Scientist: What stands out on this target is an aspartate on a helix, an acidic residue with an arginine and a lysine for neighbours. The target is a TlpA family protein disulfide reductase from Streptococcus, possibly one domain of it. The binder is an antibody Fv.

Target sequence: MLTSNEGAQVQLSDYKFRPKVVVFWASWCPDCQKELPIIQRLYDKYQDKVDFFMVDIVDGERETLETSHQFLRNQGFTFPVYIDQDLQAFKFFDVKAIPTIFIVDKDGIVKQIYVEQGSEEILSKDLKQLIND

Starting design, heavy then light variable domain: VH: EVQLQESGPSLVKPSQTLSLTCSVTGDSITRGYWSWIRKFPGNKLEYMGYINGNGSTLYHPSLKSRISITRDTSKNQHYLQLSSVTTEDTATYYCANLRQHYWGEGTLVTVSA VL: DIVLTQSPATLSVTPGDSVSLSCRASQSISDELHWYQQKSHESPRLLIKYAEIRASGIPSRFSGSGSGTDFTLSINSVETEDFGMYFCQQPNSQPVTFGGGTKLEIK

This is the structural model for those sequences.
Amino acid sequence: MLTSNEGAQVQLSDYKFRPKVVVFWASWCPDCQKELPIIQRLYDKYQDKVDFFMVDIVDGERETLETSHQFLRNQGFTFPVYIDQDLQAFKFFDVKAIPTIFIVDKDGIVKQIYVEQGSEEILSKDLKQLIND
Amino acid sequence: EVQLQESGPSLVKPSQTLSLTCSVTGDSITRGYWSWIRKFPGNKLEYMGYINGNGSTLYHPSLKSRISITRDTSKNQHYLQLSSVTTEDTATYYCANLRQHYWGEGTLVTVSA
Amino acid sequence: DIVLTQSPATLSVTPGDSVSLSCRASQSISDELHWYQQKSHESPRLLIKYAEIRASGIPSRFSGSGSGTDFTLSINSVETEDFGMYFCQQPNSQPVTFGGGTKLEIK
């Protein structure tokens, strides 16, 4: 269960029949700051065929809704951002470090996991392959 | 669904200021890039500039001395002002979000004495 | 400014013909080239984004190719609703620029 940036409740299981990119991140994370622009370009290219879930790890301490919103406004990102309620998705995906990128096929099977890095070229190749499946 | 709609006077006299409003529904102007583009007679398109989600602007250098793009986030509107217009500013004016590829319907503004 | 040069300026064809429209950038813009169609009294309609990716709802007879400086929009078997203006646009460097357009008209 995730909460969208506008407060709506969203479940990842409701998004079937399309490949998915799930990214766990926080605004204070330097590696996330480097990776998010890359994800934005992928979103610009593939949003019509791939569902993107940019999961902000809001713990209420280092990352708050205010720091998250300020960061997003300053960066000009347009990809959809979700809040992990009670860190359920974080725990379910067994995330150990951020950023972590999951490449998920249309059937919900995780095909690739990238921890702390992922180039546009590598991620684009993964997405193109999954779109064509 | 995101929709953009331009509004403002269709006739402006030379040397006056052209003022247009873009009303946005279905998305917040506090995110992304919100642009003005115009199409001249003869079908030539010119990018005029943008205002982004944090209020920063960028203007085409040829217009920089005459253009102002502002916003009112409580109304979810952004505005174009172009001063000292001449008949060469006659065009159809569009607001757009070029990154998401949303365009308004366009509004023809004629500059005539 | 990055200059986008479109050719030909006008292309006269019969419905059913296949055509190619060219857009050349004054410097490399990688794959950051979009193609728009605009019919009289309508807003621009996105056809192809990032040189080769067809926008949602666009018929498969439209395709794009190219990278760097030379880009092509192809229309396989032109239909009567395809007549109008076509222009390319680059977002790679500010200011955003558009090509001069190609008018596709009935022969």

Colleague: Every structure and binding effect we discuss is computed; none has been measured. Numbering is sequential along each chain, with H: and L: marking the binder's chains. The aspartate is target Asp44. In the starting model, H:Arg99 forms a salt bridge with it and L:Tyr50 packs against it and target Lys45. L:Asp31 and L:Glu32 pair with target Arg41, L:Asp31 also reaches Lys45, and L:Lys49 pairs with target Asp48.

Scientist: The starting design is the first parent. Trial 1 combines serine in place of H:Tyr33, histidine in place of H:Arg99 and glutamine in place of L:Tyr50. What happens?

Colleague: Predicted binding is strongly reduced, so the parent stays. In the parent, H:Arg99 in CDR-H3 and L:Tyr50 in CDR-L2 both sit on Asp44, while H:Tyr33 in CDR-H1 only grazes target Gly76. The variant has no reliable placement, so its new contacts can't be read. A likely reason is that histidine carries much less positive charge than arginine to offer Asp44, though three substitutions share the loss.

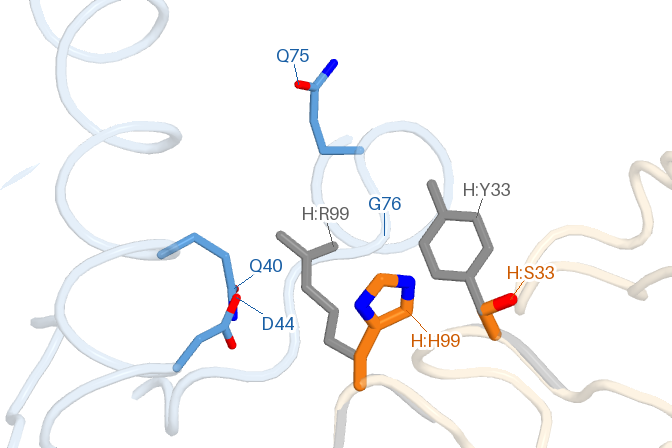
Histidine in place of H:Arg99 and serine in place of H:Tyr33, laid onto the earlier design's pose, with the old side chains gray, the new ones orange, and target Gln40, Asp44, Gln75 and Gly76 blue. In every panel, a dashed line is a polar contact in that particular model; only those that persist from model to model count as bonds in the text.

Scientist: Trial 2 is a single substitution, glutamine in place of H:Arg99. Does it bind as well as the parent?

Colleague: No, it is predicted to weaken binding, though less drastically than trial 1, and the parent stays. Glutamine is polar but uncharged, so it can't form the salt bridge H:Arg99 makes with Asp44. That probably accounts for the loss, and here no other substitution shares the blame. The model again gives no trustworthy pose.

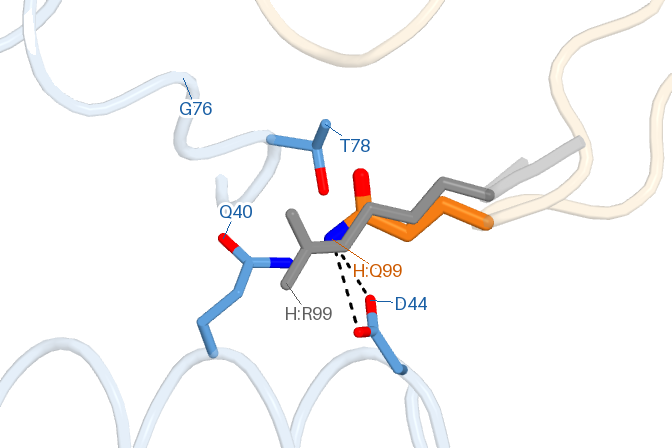
Glutamine in place of H:Arg99, with target Gln40, Asp44, Gly76 and Thr78.

Scientist: Trial 3 puts leucine in place of H:Thr30, glycine in place of H:Asn54 and glutamine in place of L:Ser56.

Colleague: Predicted binding is improved, and all three carry forward into a new parent. H:Thr30 had no steady partner, whereas H:Leu30 packs against target Arg73. H:Asn54 only brushed Arg73; H:Gly54 forms a backbone-to-backbone hydrogen bond with it. L:Gln56 touches Asp48 more lightly than L:Ser56 did. Elsewhere, H:Tyr33 now packs on Gly76 and hydrogen-bonds to the backbone of target Gln75, and H:Asn52 hydrogen-bonds to the backbone of target Asn74. The added heavy-chain contacts plausibly explain the gain, but the trial can't divide credit among the three.

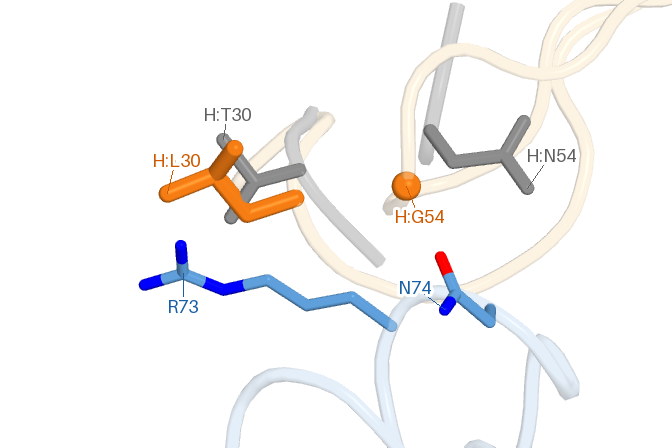
Glycine in place of H:Asn54 and leucine in place of H:Thr30, with target Arg73 and Asn74.

Scientist: Trial 4 changes one residue of that parent: phenylalanine in place of H:Tyr33. The difference is a single hydroxyl.

Colleague: This substitution is predicted to strengthen binding, and it is kept. The tyrosine packed on Gln75 and Gly76 and hydrogen-bonded to the Gln75 backbone. Phenylalanine gives up that bond and keeps the packing. The inference is that the aromatic ring matters more here than the hydroxyl, although the contacts alone don't show why losing a bond should help.

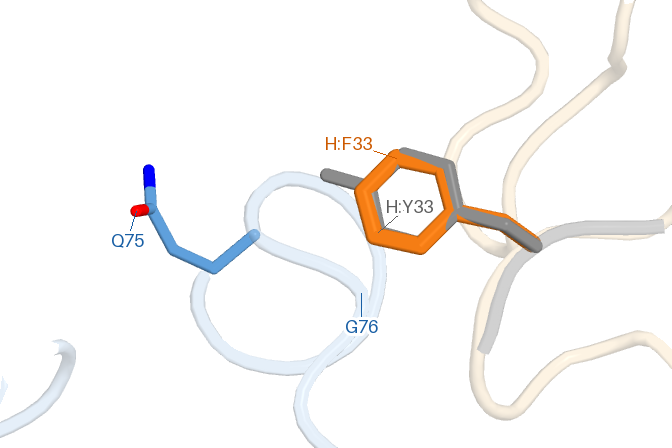
Phenylalanine in place of H:Tyr33, with target Gln75 and Gly76.

Scientist: Trial 5 takes tyrosine in place of H:Asn52, leucine in place of L:Asp31 and glutamine in place of L:Tyr50.

Colleague: Predicted binding is strongly reduced, and the parent is retained. The modelled binder shifts to a different pose, where H:Tyr52 packs on target Pro80 instead of bonding to the Asn74 backbone. L:Leu31 and L:Gln50 find no steady partners. Before, L:Asp31 paired with Arg41 and Lys45, and L:Tyr50 packed on Asp44 and Lys45 and hydrogen-bonded to Asp44. Uncharged leucine can't replace those salt bridges, a probable part of the loss.

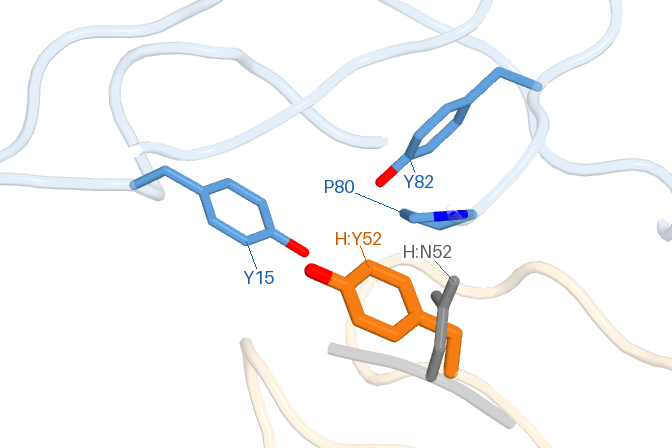
Tyrosine in place of H:Asn52, with the old binder laid onto the new pose and target Tyr15, Pro80 and Tyr82 drawn.

Scientist: Trial 6 stays on the heavy chain: tyrosine in place of H:Phe33, arginine in place of H:Asn52 and methionine in place of H:Gly54.

Colleague: The parent survives this one too, because predicted binding drops sharply. H:Asn52 and H:Gly54, both in CDR-H2, held the Asn74 and Arg73 backbones, and H:Phe33 packed beside them. No dependable pose emerges for the variant. Two much larger side chains in CDR-H2 may not fit so close to the target, but the trial doesn't separate them from the change at H:33.

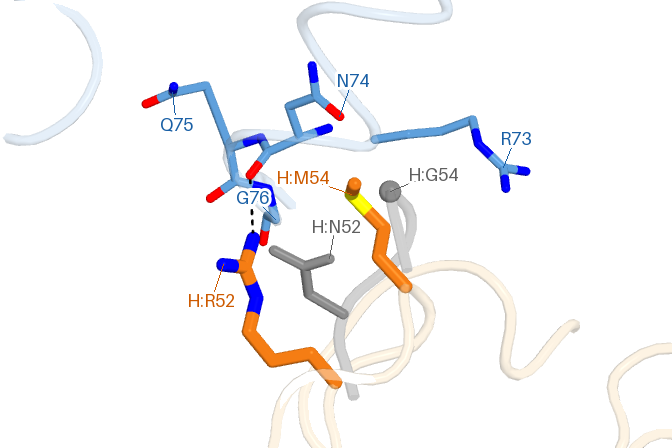
Arginine in place of H:Asn52 and methionine in place of H:Gly54, with target Arg73, Asn74, Gln75 and Gly76.

Scientist: Trial 7 has two charge-preserving swaps, lysine in place of H:Arg31 and arginine in place of L:Lys49, along with serine in place of H:Leu30.

Colleague: The combination is predicted to weaken binding severely, so nothing carries forward. In the parent, H:Arg31 packs on target Thr78 and hydrogen-bonds to its backbone. L:Lys49, a framework residue, pairs with Asp48, packs on Lys45 and hydrogen-bonds to the Asp44 backbone. H:Leu30 covers Arg73, and small, polar serine offers less to pack with, which may contribute. With no reliable pose, the contacts can't show which change matters most.

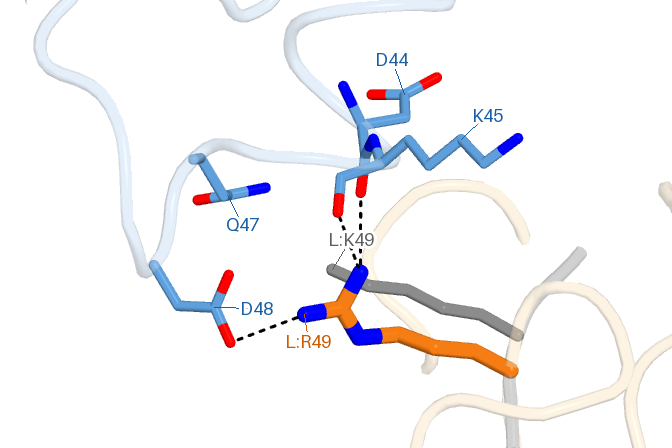
Arginine in place of L:Lys49, with target Asp44, Lys45, Gln47 and Asp48.

Scientist: Trial 8 tests threonine in place of H:Leu30, leucine in place of H:Asn52 and histidine in place of L:Glu32.

Colleague: Predicted binding is again much reduced, and the parent holds. This time the pose is readable. H:Thr30 just grazes Arg73, and H:Leu52 packs on Asn74 without the backbone hydrogen bond. L:His32 loses the salt bridge to Arg41 and only skims Arg41 and target Glu120, while L:Asp31 loses its own bridge to Arg41. H:Arg31 shifts its hydrogen bonds from the Thr78 backbone to those of target Phe77 and Phe79, and H:Arg99 gains packing on Thr78. Less acidic charge facing Arg41 is a likely cause.

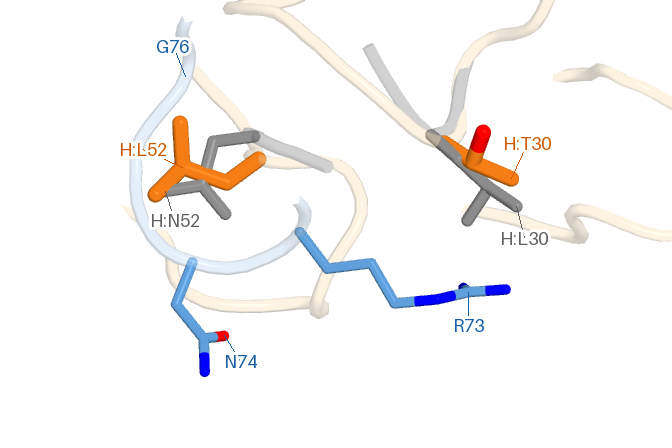
Leucine in place of H:Asn52 and threonine in place of H:Leu30, with target Arg73, Asn74 and Gly76.

Scientist: Trial 9 repeats leucine in place of H:Asn52, now with asparagine in place of H:Gly54 and lysine in place of L:Glu32.

Colleague: A large predicted loss, and the parent is unchanged. L:Glu32 packs on Arg41 and forms a salt bridge with it; lysine would set positive charge against positive charge, probably a serious fault. The two CDR-H2 changes also put the backbone bonds to Asn74 and Arg73 at risk. The model doesn't settle on a pose, so the shares stay unknown.

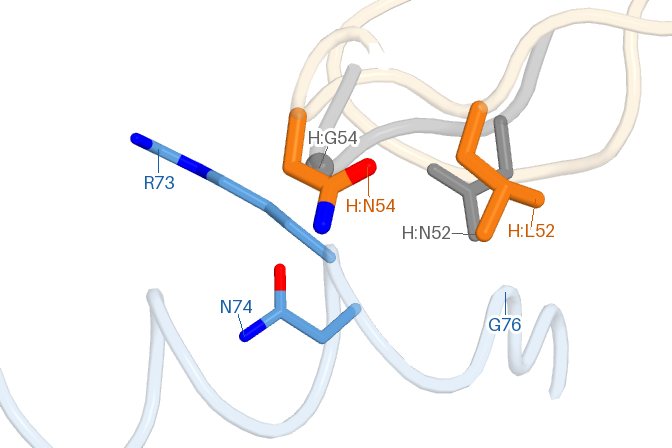
Asparagine in place of H:Gly54 and leucine in place of H:Asn52, laid onto the earlier design's pose, with target Arg73, Asn74 and Gly76.

Scientist: Trial 10 uses glutamine in place of H:Leu30, proline in place of H:Gly54 and tryptophan in place of L:Glu32.

Colleague: Predicted binding is strongly reduced, leaving the parent in place. H:Gly54 bonds to Arg73 through its backbone, and proline lacks the backbone N–H that other residues have, so that contact may suffer. Tryptophan is also too neutral to pair with Arg41 as L:Glu32 does. No confident placement is available to weigh one against the other.

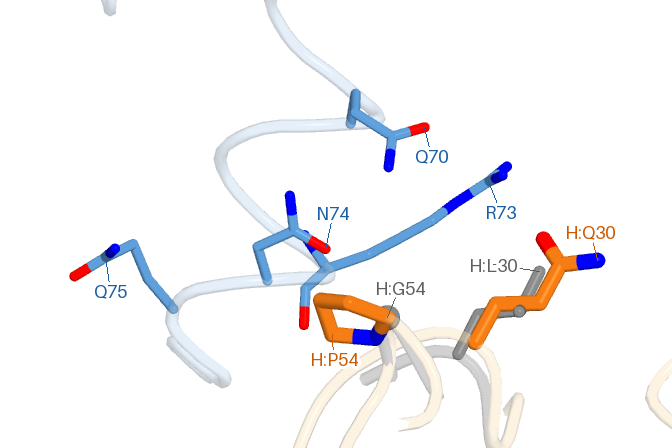
Proline in place of H:Gly54 and glutamine in place of H:Leu30, laid onto the earlier design's pose, with target Gln70, Arg73, Asn74 and Gln75.

Scientist: Trial 11 brings threonine in place of H:Leu30, asparagine in place of H:Gly54 and aspartate in place of L:Glu52.

Colleague: These are predicted to weaken binding by a wide margin, and the parent stays. H:Thr30 and H:Asn54 make only slight contact around Arg73, and the backbone bond there is gone. H:Asn52 also loses its bond to the Asn74 backbone, and H:Arg99 its packing on target Gln40. L:Glu52 merely grazed target Lys128, so its replacement by aspartate probably matters less than the thinner heavy-chain contact.

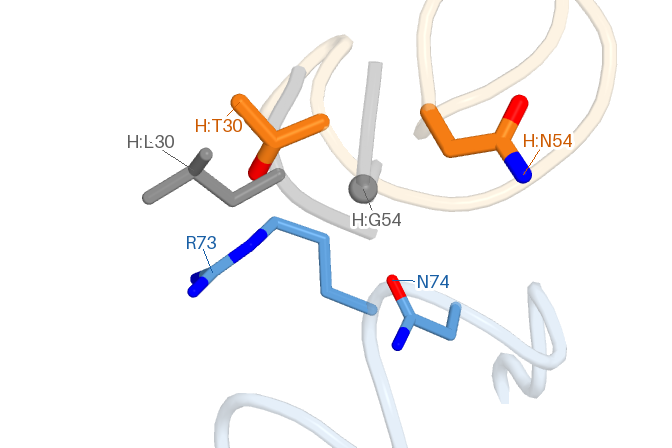
Asparagine in place of H:Gly54 and threonine in place of H:Leu30, with target Arg73 and Asn74.

Scientist: Trial 12 is all hydrophobic: valine in place of H:Phe33, leucine in place of H:Arg99 and phenylalanine in place of L:Tyr50.

Colleague: Predicted binding falls heavily, so none is adopted. In the parent, H:Arg99 pairs with Asp44, packs on Gln40 and hydrogen-bonds to the Gly76 backbone. Leucine has no charge for Asp44, the likeliest problem and one consistent with trial 2. Valine also removes the ring at H:33, and phenylalanine removes the hydroxyl through which L:Tyr50 can bond to Asp44. No pose is reliable enough to rank them.

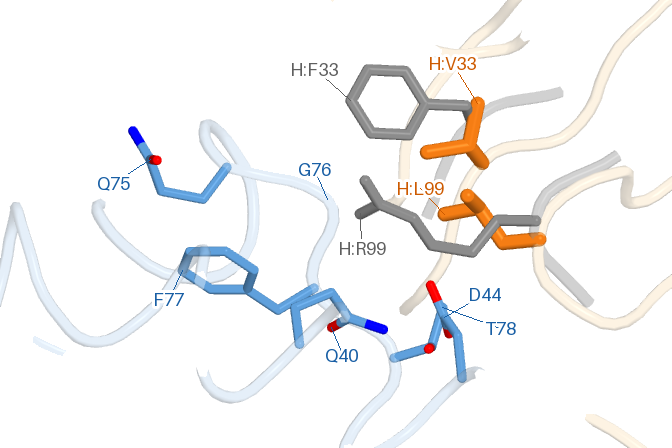
Leucine in place of H:Arg99 and valine in place of H:Phe33, with target Gln40, Asp44, Gln75, Gly76, Phe77 and Thr78.

Scientist: Trial 13 moves to the light chain, with proline in place of L:Asp31, serine in place of L:Tyr50 and leucine in place of L:Glu52.

Colleague: It is predicted to weaken binding greatly, and the parent remains. L:Asp31 pairs with Arg41 and Lys45, and proline has no charge to do so. Serine is also far smaller than the tyrosine that covers Asp44 and Lys45. Either could drive the loss, and the model offers no firm pose to decide.

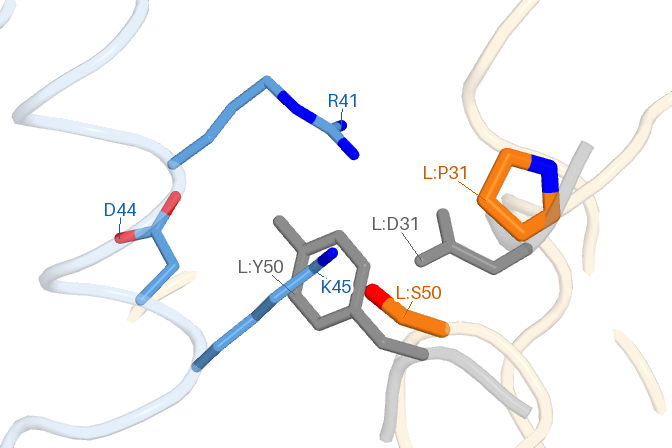
Serine in place of L:Tyr50 and proline in place of L:Asp31, laid onto the earlier design's pose, with target Arg41, Asp44 and Lys45.

Scientist: Trial 14 pairs asparagine in place of H:Ser56 with two light-chain changes, leucine in place of L:Arg54 and glycine in place of L:Pro91.

Colleague: Predicted binding is improved, and all three are kept. H:Ser56 had no steady contact; H:Asn56 hydrogen-bonds to Asn74, as suits two polar side chains. Neither light-chain position touches the target steadily before or after, so the contacts don't reveal whether those changes help. One blemish appears: L:Asp31 now lies near Glu120, which has the same charge.

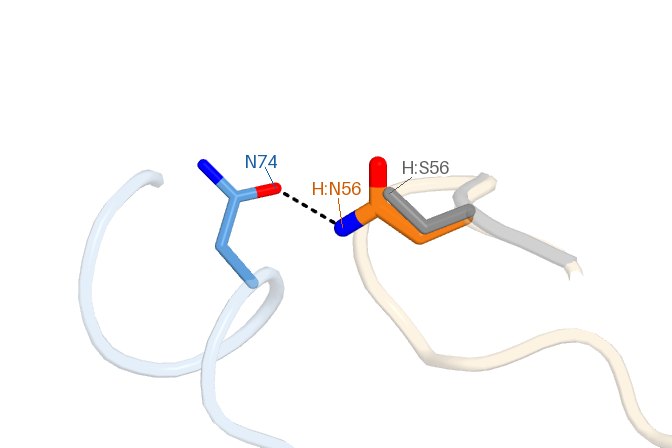
Asparagine in place of H:Ser56, with target Asn74.

Scientist: So which design ends up best?

Colleague: The one from trial 14, predicted to bind far better than the starting design.

Final design, heavy then light variable domain: VH: EVQLQESGPSLVKPSQTLSLTCSVTGDSILRGFWSWIRKFPGNKLEYMGYINGGGNTLYHPSLKSRISITRDTSKNQHYLQLSSVTTEDTATYYCANLRQHYWGEGTLVTVSA VL: DIVLTQSPATLSVTPGDSVSLSCRASQSISDELHWYQQKSHESPRLLIKYAEILAQGIPSRFSGSGSGTDFTLSINSVETEDFGMYFCQQGNSQPVTFGGGTKLEIK

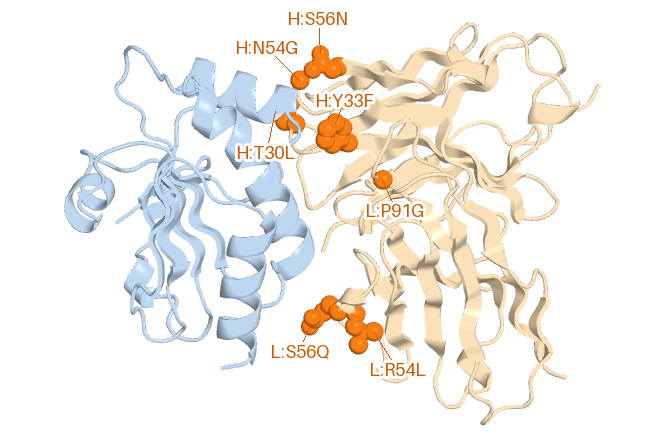
The whole final complex, with the target pale blue, the binder pale orange, and the side chains that differ from the start shown as orange spheres.

Scientist: What does this target want from a binder?

Colleague: The predictions favor matching its charges first. Asp44 calls for arginine at H:99: glutamine alone weakens predicted binding, and histidine and leucine fail in combinations. Arg41 and Lys45 favor acidic residues at L:31 and L:32, and Asp48 suits the lysine at L:49. L:50 favors tyrosine, which both packs and hydrogen-bonds; glutamine, serine and phenylalanine all appear only in losing combinations.

Around Arg73 to Gly76, the predictions favor leucine at H:30, an aromatic ring at H:33 with phenylalanine ahead of tyrosine, asparagine at H:52, glycine at H:54 and asparagine at H:56. Only the preference for phenylalanine over tyrosine comes from a single substitution; the others rest on combined changes and deserve more caution. What to avoid is neutral or reversed charge facing Asp44 or Arg41, and bulk at H:52 or H:54.